# A minibinder against a DUF4168 domain-containing protein

The target was a DUF4168 domain-containing protein from Flavobacteriales.

Target sequence: MLKSEKVKRVFLFVALLGTFGLFAQETSISDAELTNFATAYQKLQIQNQVTQQNMMKVIEDEGIGVERFSEIQQASMDPNKEIDATDKEKELHKKALAKLEKMQPELEKEINEQITSTGMTMEQFESLAKAIQQDPSLQKRLQAIIVKSQG

Starting binder: DEEKKKKIFQQLILYMLQLFKRYNDLKEKYIDVVEKVIDDDDDDDDDDDDDDDDEVQSAYNYLFNETFYNITTIVVLLRLIDKED

Computed backbone of the complex, before any changes:
Amino acid sequence: MLKSEKVKRVFLFVALLGTFGLFAQETSISDAELTNFATAYQKLQIQNQVTQQNMMKVIEDEGIGVERFSEIQQASMDPNKEIDATDKEKELHKKALAKLEKMQPELEKEINEQITSTGMTMEQFESLAKAIQQDPSLQKRLQAIIVKSQG
Amino acid sequence: DEEKKKKIFQQLILYMLQLFKRYNDLKEKYIDVVEKVIDDDDDDDDDDDDDDDDEVQSAYNYLFNETFYNITTIVVLLRLIDKED
Repeated sequence: MLKSEKVKRVFLFVALLGTFGLFAQETSISDAELTNFATAYQKLQIQNQVTQQNMMKVIEDEGIGVERFSEIQQASMDPNKEIDATDKEKELHKKALAKLEKMQPELEKEINEQITSTGMTMEQFESLAKAIQQDPSLQKRLQAIIVKSQG
Repeated sequence: DEEKKKKIFQQLILYMLQLFKRYNDLKEKYIDVVEKVIDDDDDDDDDDDDDDDDEVQSAYNYLFNETFYNITTIVVLLRLIDKED
């Protein structure tokens, strides 16, 4: 664990970003839009934790560990990597993957509902997420909204 | 087509499994930083400008940025699946 060096560098970076907040361009995104995004984002955080736990249980119940499943899956999707797994591991991975793929329709429905229940379309959510990711002042505004809503 | 949708969903599975592992690693790091600050800071001083408060804020920002990226990537991947329909 790299406690002091990484944290000190993040300190300096955060302080510098705080001063750059004066340069922020906020002409296209209102506080109301950002609040709706924050609501959807927080709902998605909760749902994603539940979905992740369900996926891990499916994988473990098939008799292959989550870490091993992930290694095999990652290799299967990279044409430059060989799948270094036994025939048994490949069989278990295939069975677990098939069960995970059956979760897709419900996952799509749940995520779509949690975003659209805030009044946003899926397109608006994606567009705002991209803008926030590229703009430190929007990230600060979003963080402030989330902290205030929790307090 | 169906093959593209299948590959996109398989990528989504990877991101969600990585998100869970990464979140747990970050949560442990964040808790460790918070416990360190609590042990040092017994509320006898102005704590907003001290190094310890900056450490907690930095850990929070790091956890937020990583979580935000992963969650929004999940949504983007689902949008790609819908567009293939």

All structures and binding outcomes described here are computational predictions, and none has been measured by experiment.

## The first helix and the surface around target Met55

The first trial put glycine in place of the binder's Leu17, which lay against target Met55, Ile59 and Phe69. The mutant was inferior by the score to the starting design, which remained the reference. No reliable pose emerged, so its contacts could not be read. Glycine has no side chain and favors flexible backbones, and it may have destabilized the first helix.

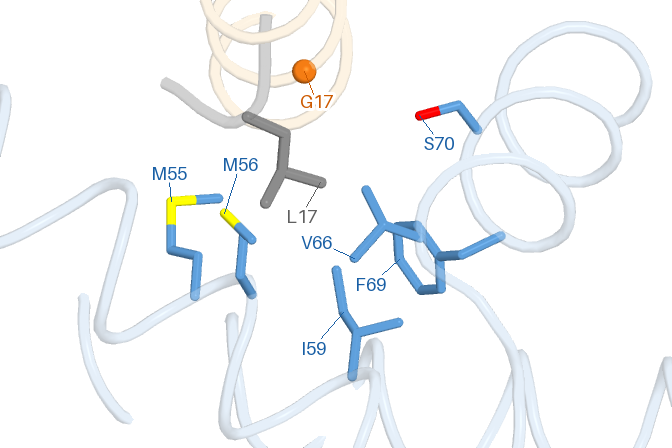
Glycine in place of Leu17, near target Met55, Ile59 and Phe69, with the old side chain gray, the new residue orange and target residues blue. These views use one predicted model apiece and draw its polar contacts as dashes; only those that persist from model to model count as bonds in the text.

Trial 2 combined leucine in place of Met16 with methionine in place of Phe64, on the second helix. Met16 had touched target Thr51, Gln52 and Met55, while Phe64 had met target Tyr41, Leu142 and Gln143. The pair brought a predicted loss and was dropped. Leu16 kept only Met55, and Met64 merely grazed Tyr41 and Gln45. Both sites lost packing, so either could have been responsible.

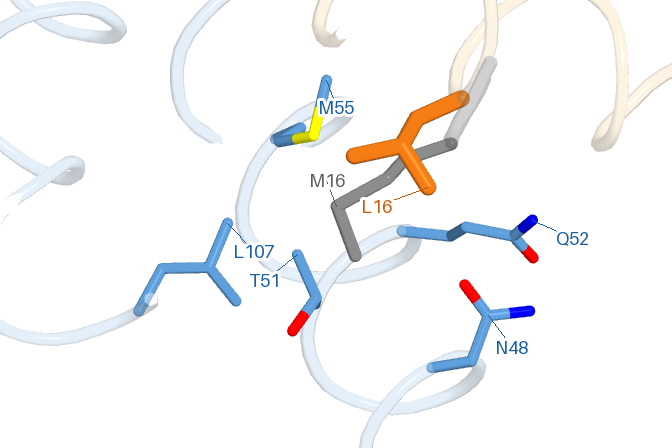
Leucine in place of Met16, near target Thr51, Gln52 and Met55.

In trial 3, tryptophans stood in place of Gln10 and Ile13. Gln10 had hydrogen-bonded to target Gln73 and Glu101 and touched Met77 and Leu97; Ile13 had rested on target Met55 and Leu100. This variant was predicted to bind more weakly, and the reference stood. Trp10 met Leu97 and Glu101 without the hydrogen bonds, and Trp13 met Thr51, Met55 and Leu107. The pose shifted, and binder Leu14 left target Ser70 and Gln74. Large rings on neighboring turns probably demanded more room than this surface offered.

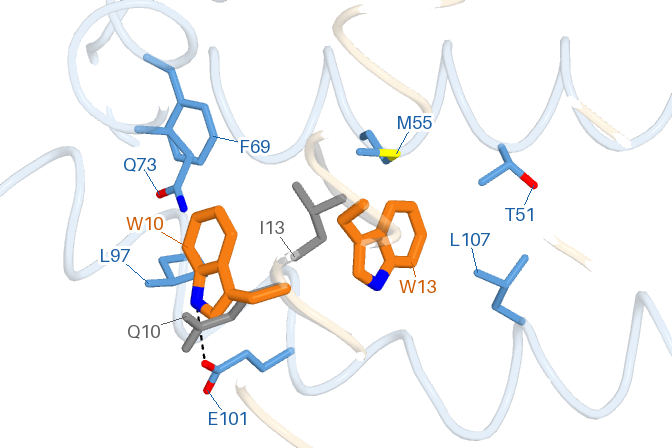
Tryptophans in place of Gln10 and Ile13, among target Met55, Gln73, Leu97, Glu101 and Leu107.

Trial 4 introduced glutamine in place of Met16, the residue beside target Thr51, Gln52 and Met55. Predicted affinity was higher, and the mutant became the reference. Gln16 still lay against Gln52 and Met55, and it formed hydrogen bonds with target Asn48 and Gln52. Glutamine has nearly the reach of methionine but ends in an amide, which probably suited the target's own amides better than a nonpolar tip did.

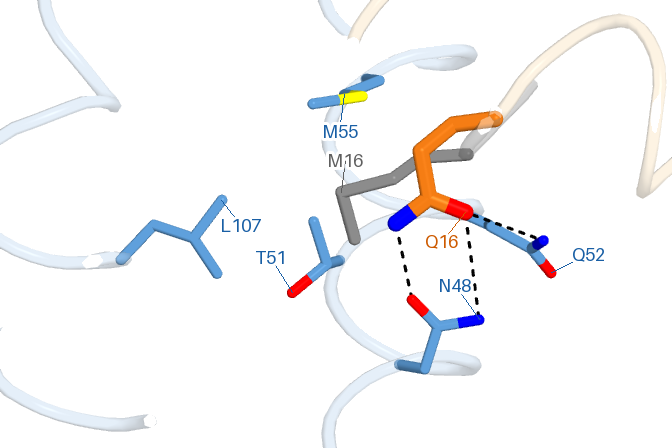
Glutamine in place of Met16, near target Asn48, Gln52 and Met55.

## The C-terminal end of the second helix

Trial 5 placed phenylalanine in place of Ile81, which only brushed target Gln104 and Glu108. The mutation was predicted to diminish binding and was not kept. Phe81 settled against Glu108, while binder Lys6 gained contact with target Glu101 and binder Arg79 formed a salt bridge with target Glu123. These additions did not explain the loss, although an aromatic ring may be a poor partner for a carboxylate.

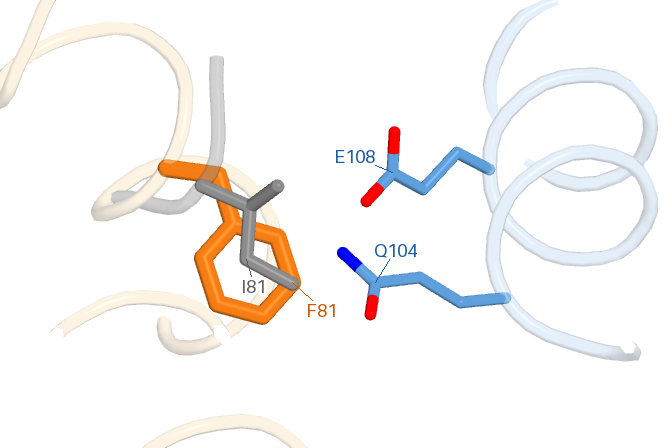
Phenylalanine in place of Ile81, beside target Gln104 and Glu108.

With proline in place of Arg79, trial 6 altered a residue that touched target Met122 and formed a salt bridge with Glu126. The result was a predicted loss, leaving the reference unchanged. Pro79 made only faint contact with Glu126, and small gains elsewhere on the helix evidently did not compensate. Removing a positive charge from this acidic patch was a likely cost, and proline, which lacks a backbone NH, may also have distorted the helix.

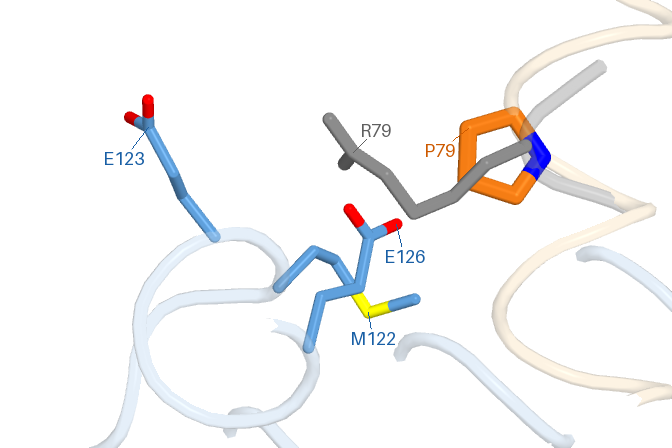
Proline in place of Arg79, near target Met122, Glu123 and Glu126.

Trial 7 brought valine in place of Ile71, isoleucine in place of Leu78 and glutamine in place of Asp85. Ile71 had contacted target Tyr41, Leu44, Gln45 and Asn48, and Leu78 had contacted target Ile111; the terminal Asp85 had no lasting partner. The combination was superior by the score, and all three mutations were carried forward. Val71 retained its neighbors except Asn48, Ile78 extended to Leu107 and Glu108, and Gln85 stayed free. Binder Leu12 also reached target Leu107, and Arg79 added a salt bridge to target Glu123. Better packing or less negative charge near the target's glutamates could have helped, but no mutation was tested alone.

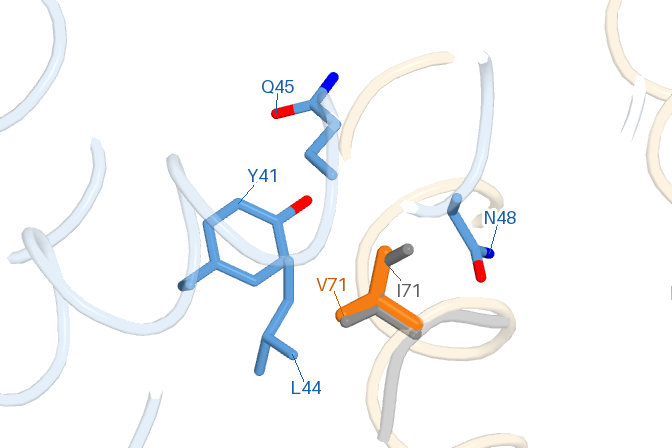
Valine in place of Ile71, among target Tyr41, Leu44, Gln45 and Asn48.

## The nonpolar side chains of the first helix

Trial 8 set phenylalanine in place of Leu17, isoleucine in place of Leu19 and alanine in place of Ile74. In the reference, Leu17 lay against target Ile59, Val66 and Phe69. Leu19 skimmed target Asn48 and Gln52, and Ile74 skimmed target Asn48 and Ile111. Predicted affinity was lower, and the set was discarded. Phe17 added Met55 and Met56 to the leucine's partners, whereas Ile19 and Ala74 kept slight contact with Gln52 and Asn48, respectively. The ring may have crowded its site, or the other mutations may have weakened the binder's own packing; the contacts did not settle the matter.

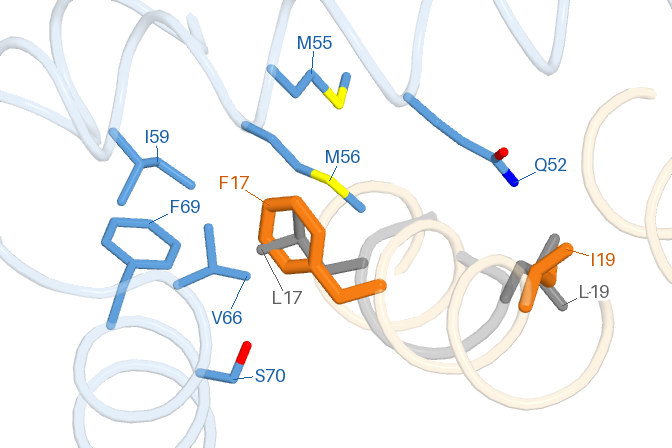
Phenylalanine in place of Leu17 and isoleucine in place of Leu19, near target Gln52, Met55, Met56, Ile59, Val66 and Phe69.

Trial 9 paired tryptophan in place of Phe9 with serine in place of Leu19. Phe9 had rested on target Glu101, Gln104 and Leu107, and Leu19 was only marginally engaged with target Asn48 and Gln52. The double mutant was predicted to bind more tightly and became the reference. Trp9 kept the old partners, added Met55, Leu100 and Met103, and hydrogen-bonded to the backbone of Leu100. Ser19 just reached Gln52. Elsewhere, binder Thr72 gained a hydrogen bond to target Gln133, while the Leu12 contact and the bridge to Glu123 from trial 7 disappeared. The indole, with its broad face and NH donor, was the likelier source of the gain, though it was not separated from the serine.

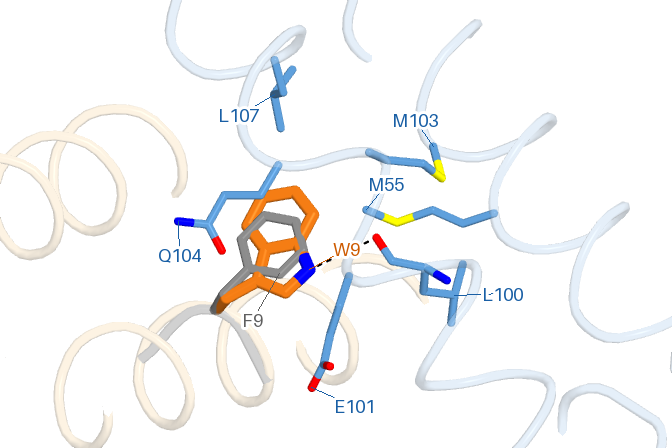
Tryptophan in place of Phe9, among target Met55, Leu100, Glu101, Met103, Gln104 and Leu107.

## Positions in and around the two helical faces

In trial 10 the binder carried leucine in place of Asp41, a first-helix residue with no stable target contact. Predicted binding was essentially unchanged, and the reference was kept. Leu41 likewise found no partner, which presumably explained why the loss of charge mattered so little.

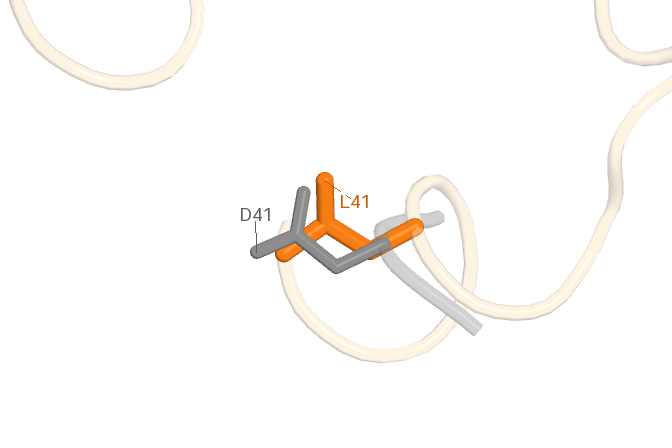
Leucine in place of Asp41, with the old binder laid onto the new pose and no target residue close enough to draw.

Alanine in place of Phe20 was the sole mutation of trial 11, removing a ring that lay against target Gln52 and Met56. The mutant was level with the reference by the score and was not adopted. Ala20 retained Gln52 but lost Met56. Although the ring sat in the interface, it apparently contributed little.

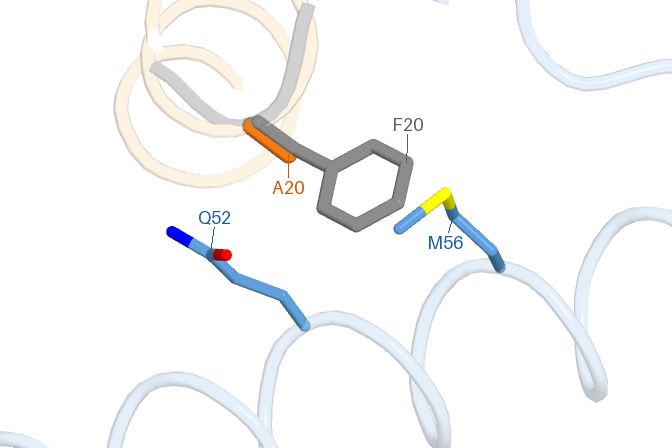
Alanine in place of Phe20, beside target Gln52 and Met56.

Trial 12 put leucine in place of Asn65, which lightly touched target Gln139. There was no clear predicted gain or loss, and the reference stayed. Leu65 made fuller contact with Gln139, and binder Ile81 moved against target Gln104. Nonpolar contact with these polar side chains probably offered little reward.

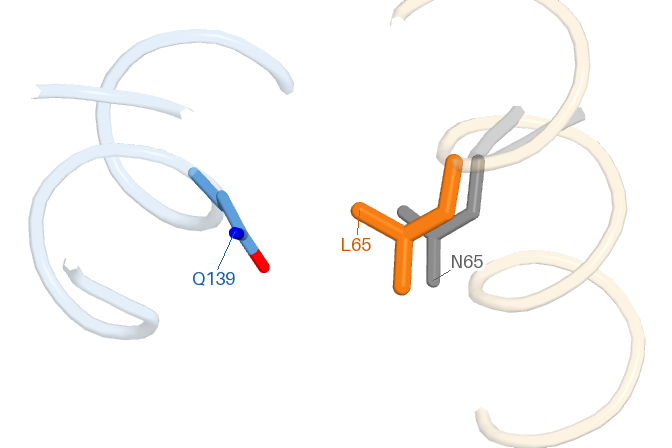
Leucine in place of Asn65, beside target Gln139.

Trial 13 again used alanine in place of Phe20, now with leucines in place of Asp49 and Ile81. Phe20 had met target Gln52 and Met56, Asp49 had no steady partner, and Ile81 brushed target Gln104 and Glu108. Predicted affinity was about the same, so none was retained. Ala20 again kept only Gln52, Leu49 remained unengaged, and Leu81 lay more firmly against its polar neighbors. Binder Thr72 lost its hydrogen bond to target Gln133. Either each change was minor or their effects offset one another.

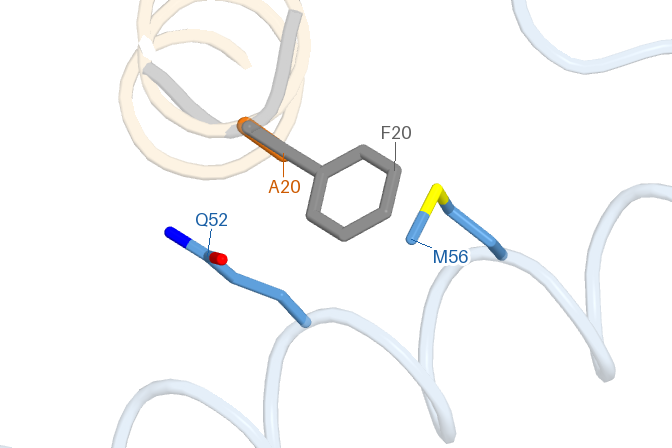
Alanine in place of Phe20, one of this trial's mutations, near target Gln52 and Met56.

Trial 14 introduced serine in place of Leu17, the partner of target Ile59, Val66 and Phe69. The mutant was predicted to bind about as tightly as the reference and did not replace it. Ser17 left those residues, touched Met56 and hydrogen-bonded to Ser70. Binder Leu12 and Arg79 regained their links to target Leu107 and Glu123, while Trp9 lost its packing with target Leu100 and Gln10 its hydrogen bond to target Gln73. The new interactions may have balanced the losses. A large nonpolar side chain thus seemed dispensable here, suggesting that the glycine result, obtained on an earlier reference, reflected more than the missing leucine.

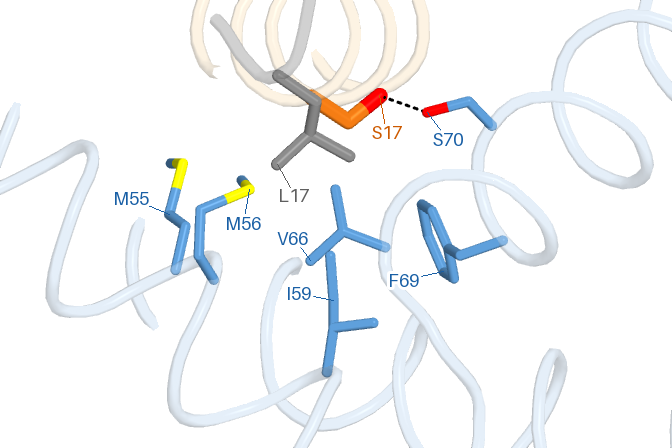
Serine in place of Leu17, near target Met56, Ile59, Val66, Phe69 and Ser70.

Trial 15 joined arginine in place of Lys7, aspartate in place of Asn61 and leucine in place of Asn65. The original residues had made only glancing contact with target Met77, Gln143 and Gln139, respectively. Predicted binding scarcely moved, and the reference held. Arg7 behaved like the lysine, and Leu65 again lay against Gln139. Asp61 formed a salt bridge with target Lys140 and a hydrogen bond with Gln143, but binder Phe68 lost target Ala129 and binder Val76 lost target Glu126. The new polar pairs may have been too exposed to water to outweigh those losses.

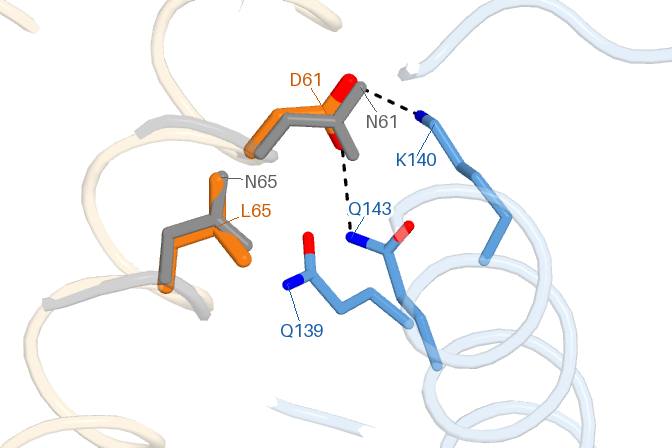
Aspartate in place of Asn61 and leucine in place of Asn65, near target Gln139, Lys140 and Gln143.

Trial 16 had arginine in place of Lys7, threonine in place of Ile8 and alanine in place of Val76. Lys7 had grazed target Met77, Ile8 had no consistent partner, and Val76 had rested on target Glu126. The score did not meaningfully separate this variant from the reference, which was kept. Arg7 and Thr8 were as little engaged as their predecessors, Ala76 only brushed Glu126, and binder Trp9 lost its packing with target Leu100. The mutated positions probably carried little of the interaction.

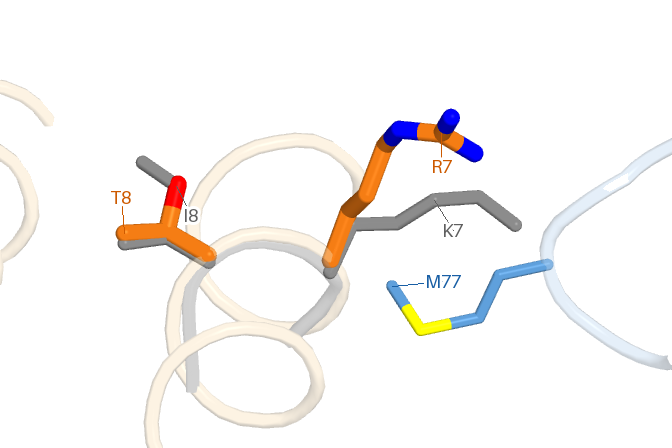
Arginine in place of Lys7 and threonine in place of Ile8, with target Met77.

## The interface as a whole

The best design was that of trial 9, which differed from the start by Trp9, Gln16, Ser19, Val71, Ile78 and Gln85. It was far superior to the starting design by the score, and its interface was modeled with confidence.

Final binder: DEEKKKKIWQQLILYQLQSFKRYNDLKEKYIDVVEKVIDDDDDDDDDDDDDDDDEVQSAYNYLFNETFYNVTTIVVLIRLIDKEQ

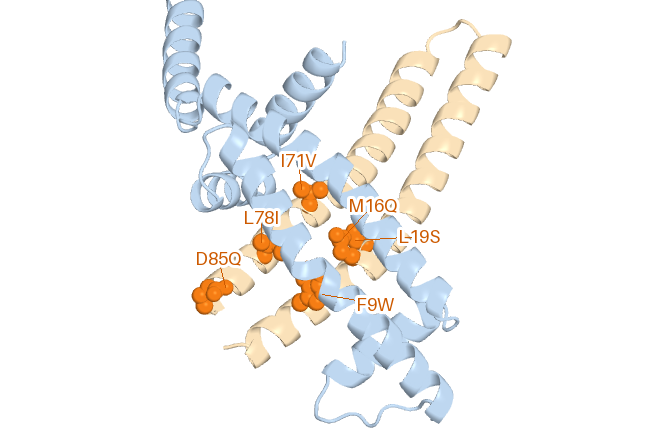
The final complex, with the target pale blue, the binder pale orange and the side chains that differ from the start as orange spheres.

On the binder's first helix, the predictions favored an amide at position 16, facing target Asn48 and Gln52, the only predicted gain traced to a single mutation. They also favored the design with tryptophan at position 9, where a large ring could lie among target Met55, Leu100, Met103 and Leu107 and bond to the backbone. Gln10 supplied hydrogen bonds to target Gln73 and Glu101, with the aliphatic Ile13 and Leu14 packing nearby. Position 17 accepted leucine or serine, and position 20 did not need its ring.

On the second helix, the favored design kept an aromatic Phe64 against target Leu142 and Ile146, and compact branched side chains at positions 71 and 78 against target Leu44 and Ile111. A positive Arg79 paired with target Glu126. Binder Phe68, among target Phe37, Tyr41, Ile132 and Leu142, and binder Val75, against target Ile115 and Phe125, also furnished nonpolar contact, but neither was varied.

The predictions disfavored glycine at position 17, proline at 79, phenylalanine at 81 and paired tryptophans at 10 and 13, along with the combinations containing Leu16 and Met64 or Phe17, Ile19 and Ala74. Extra contacts at the polar margin, around binder positions 61, 65 and 81, brought no predicted gain.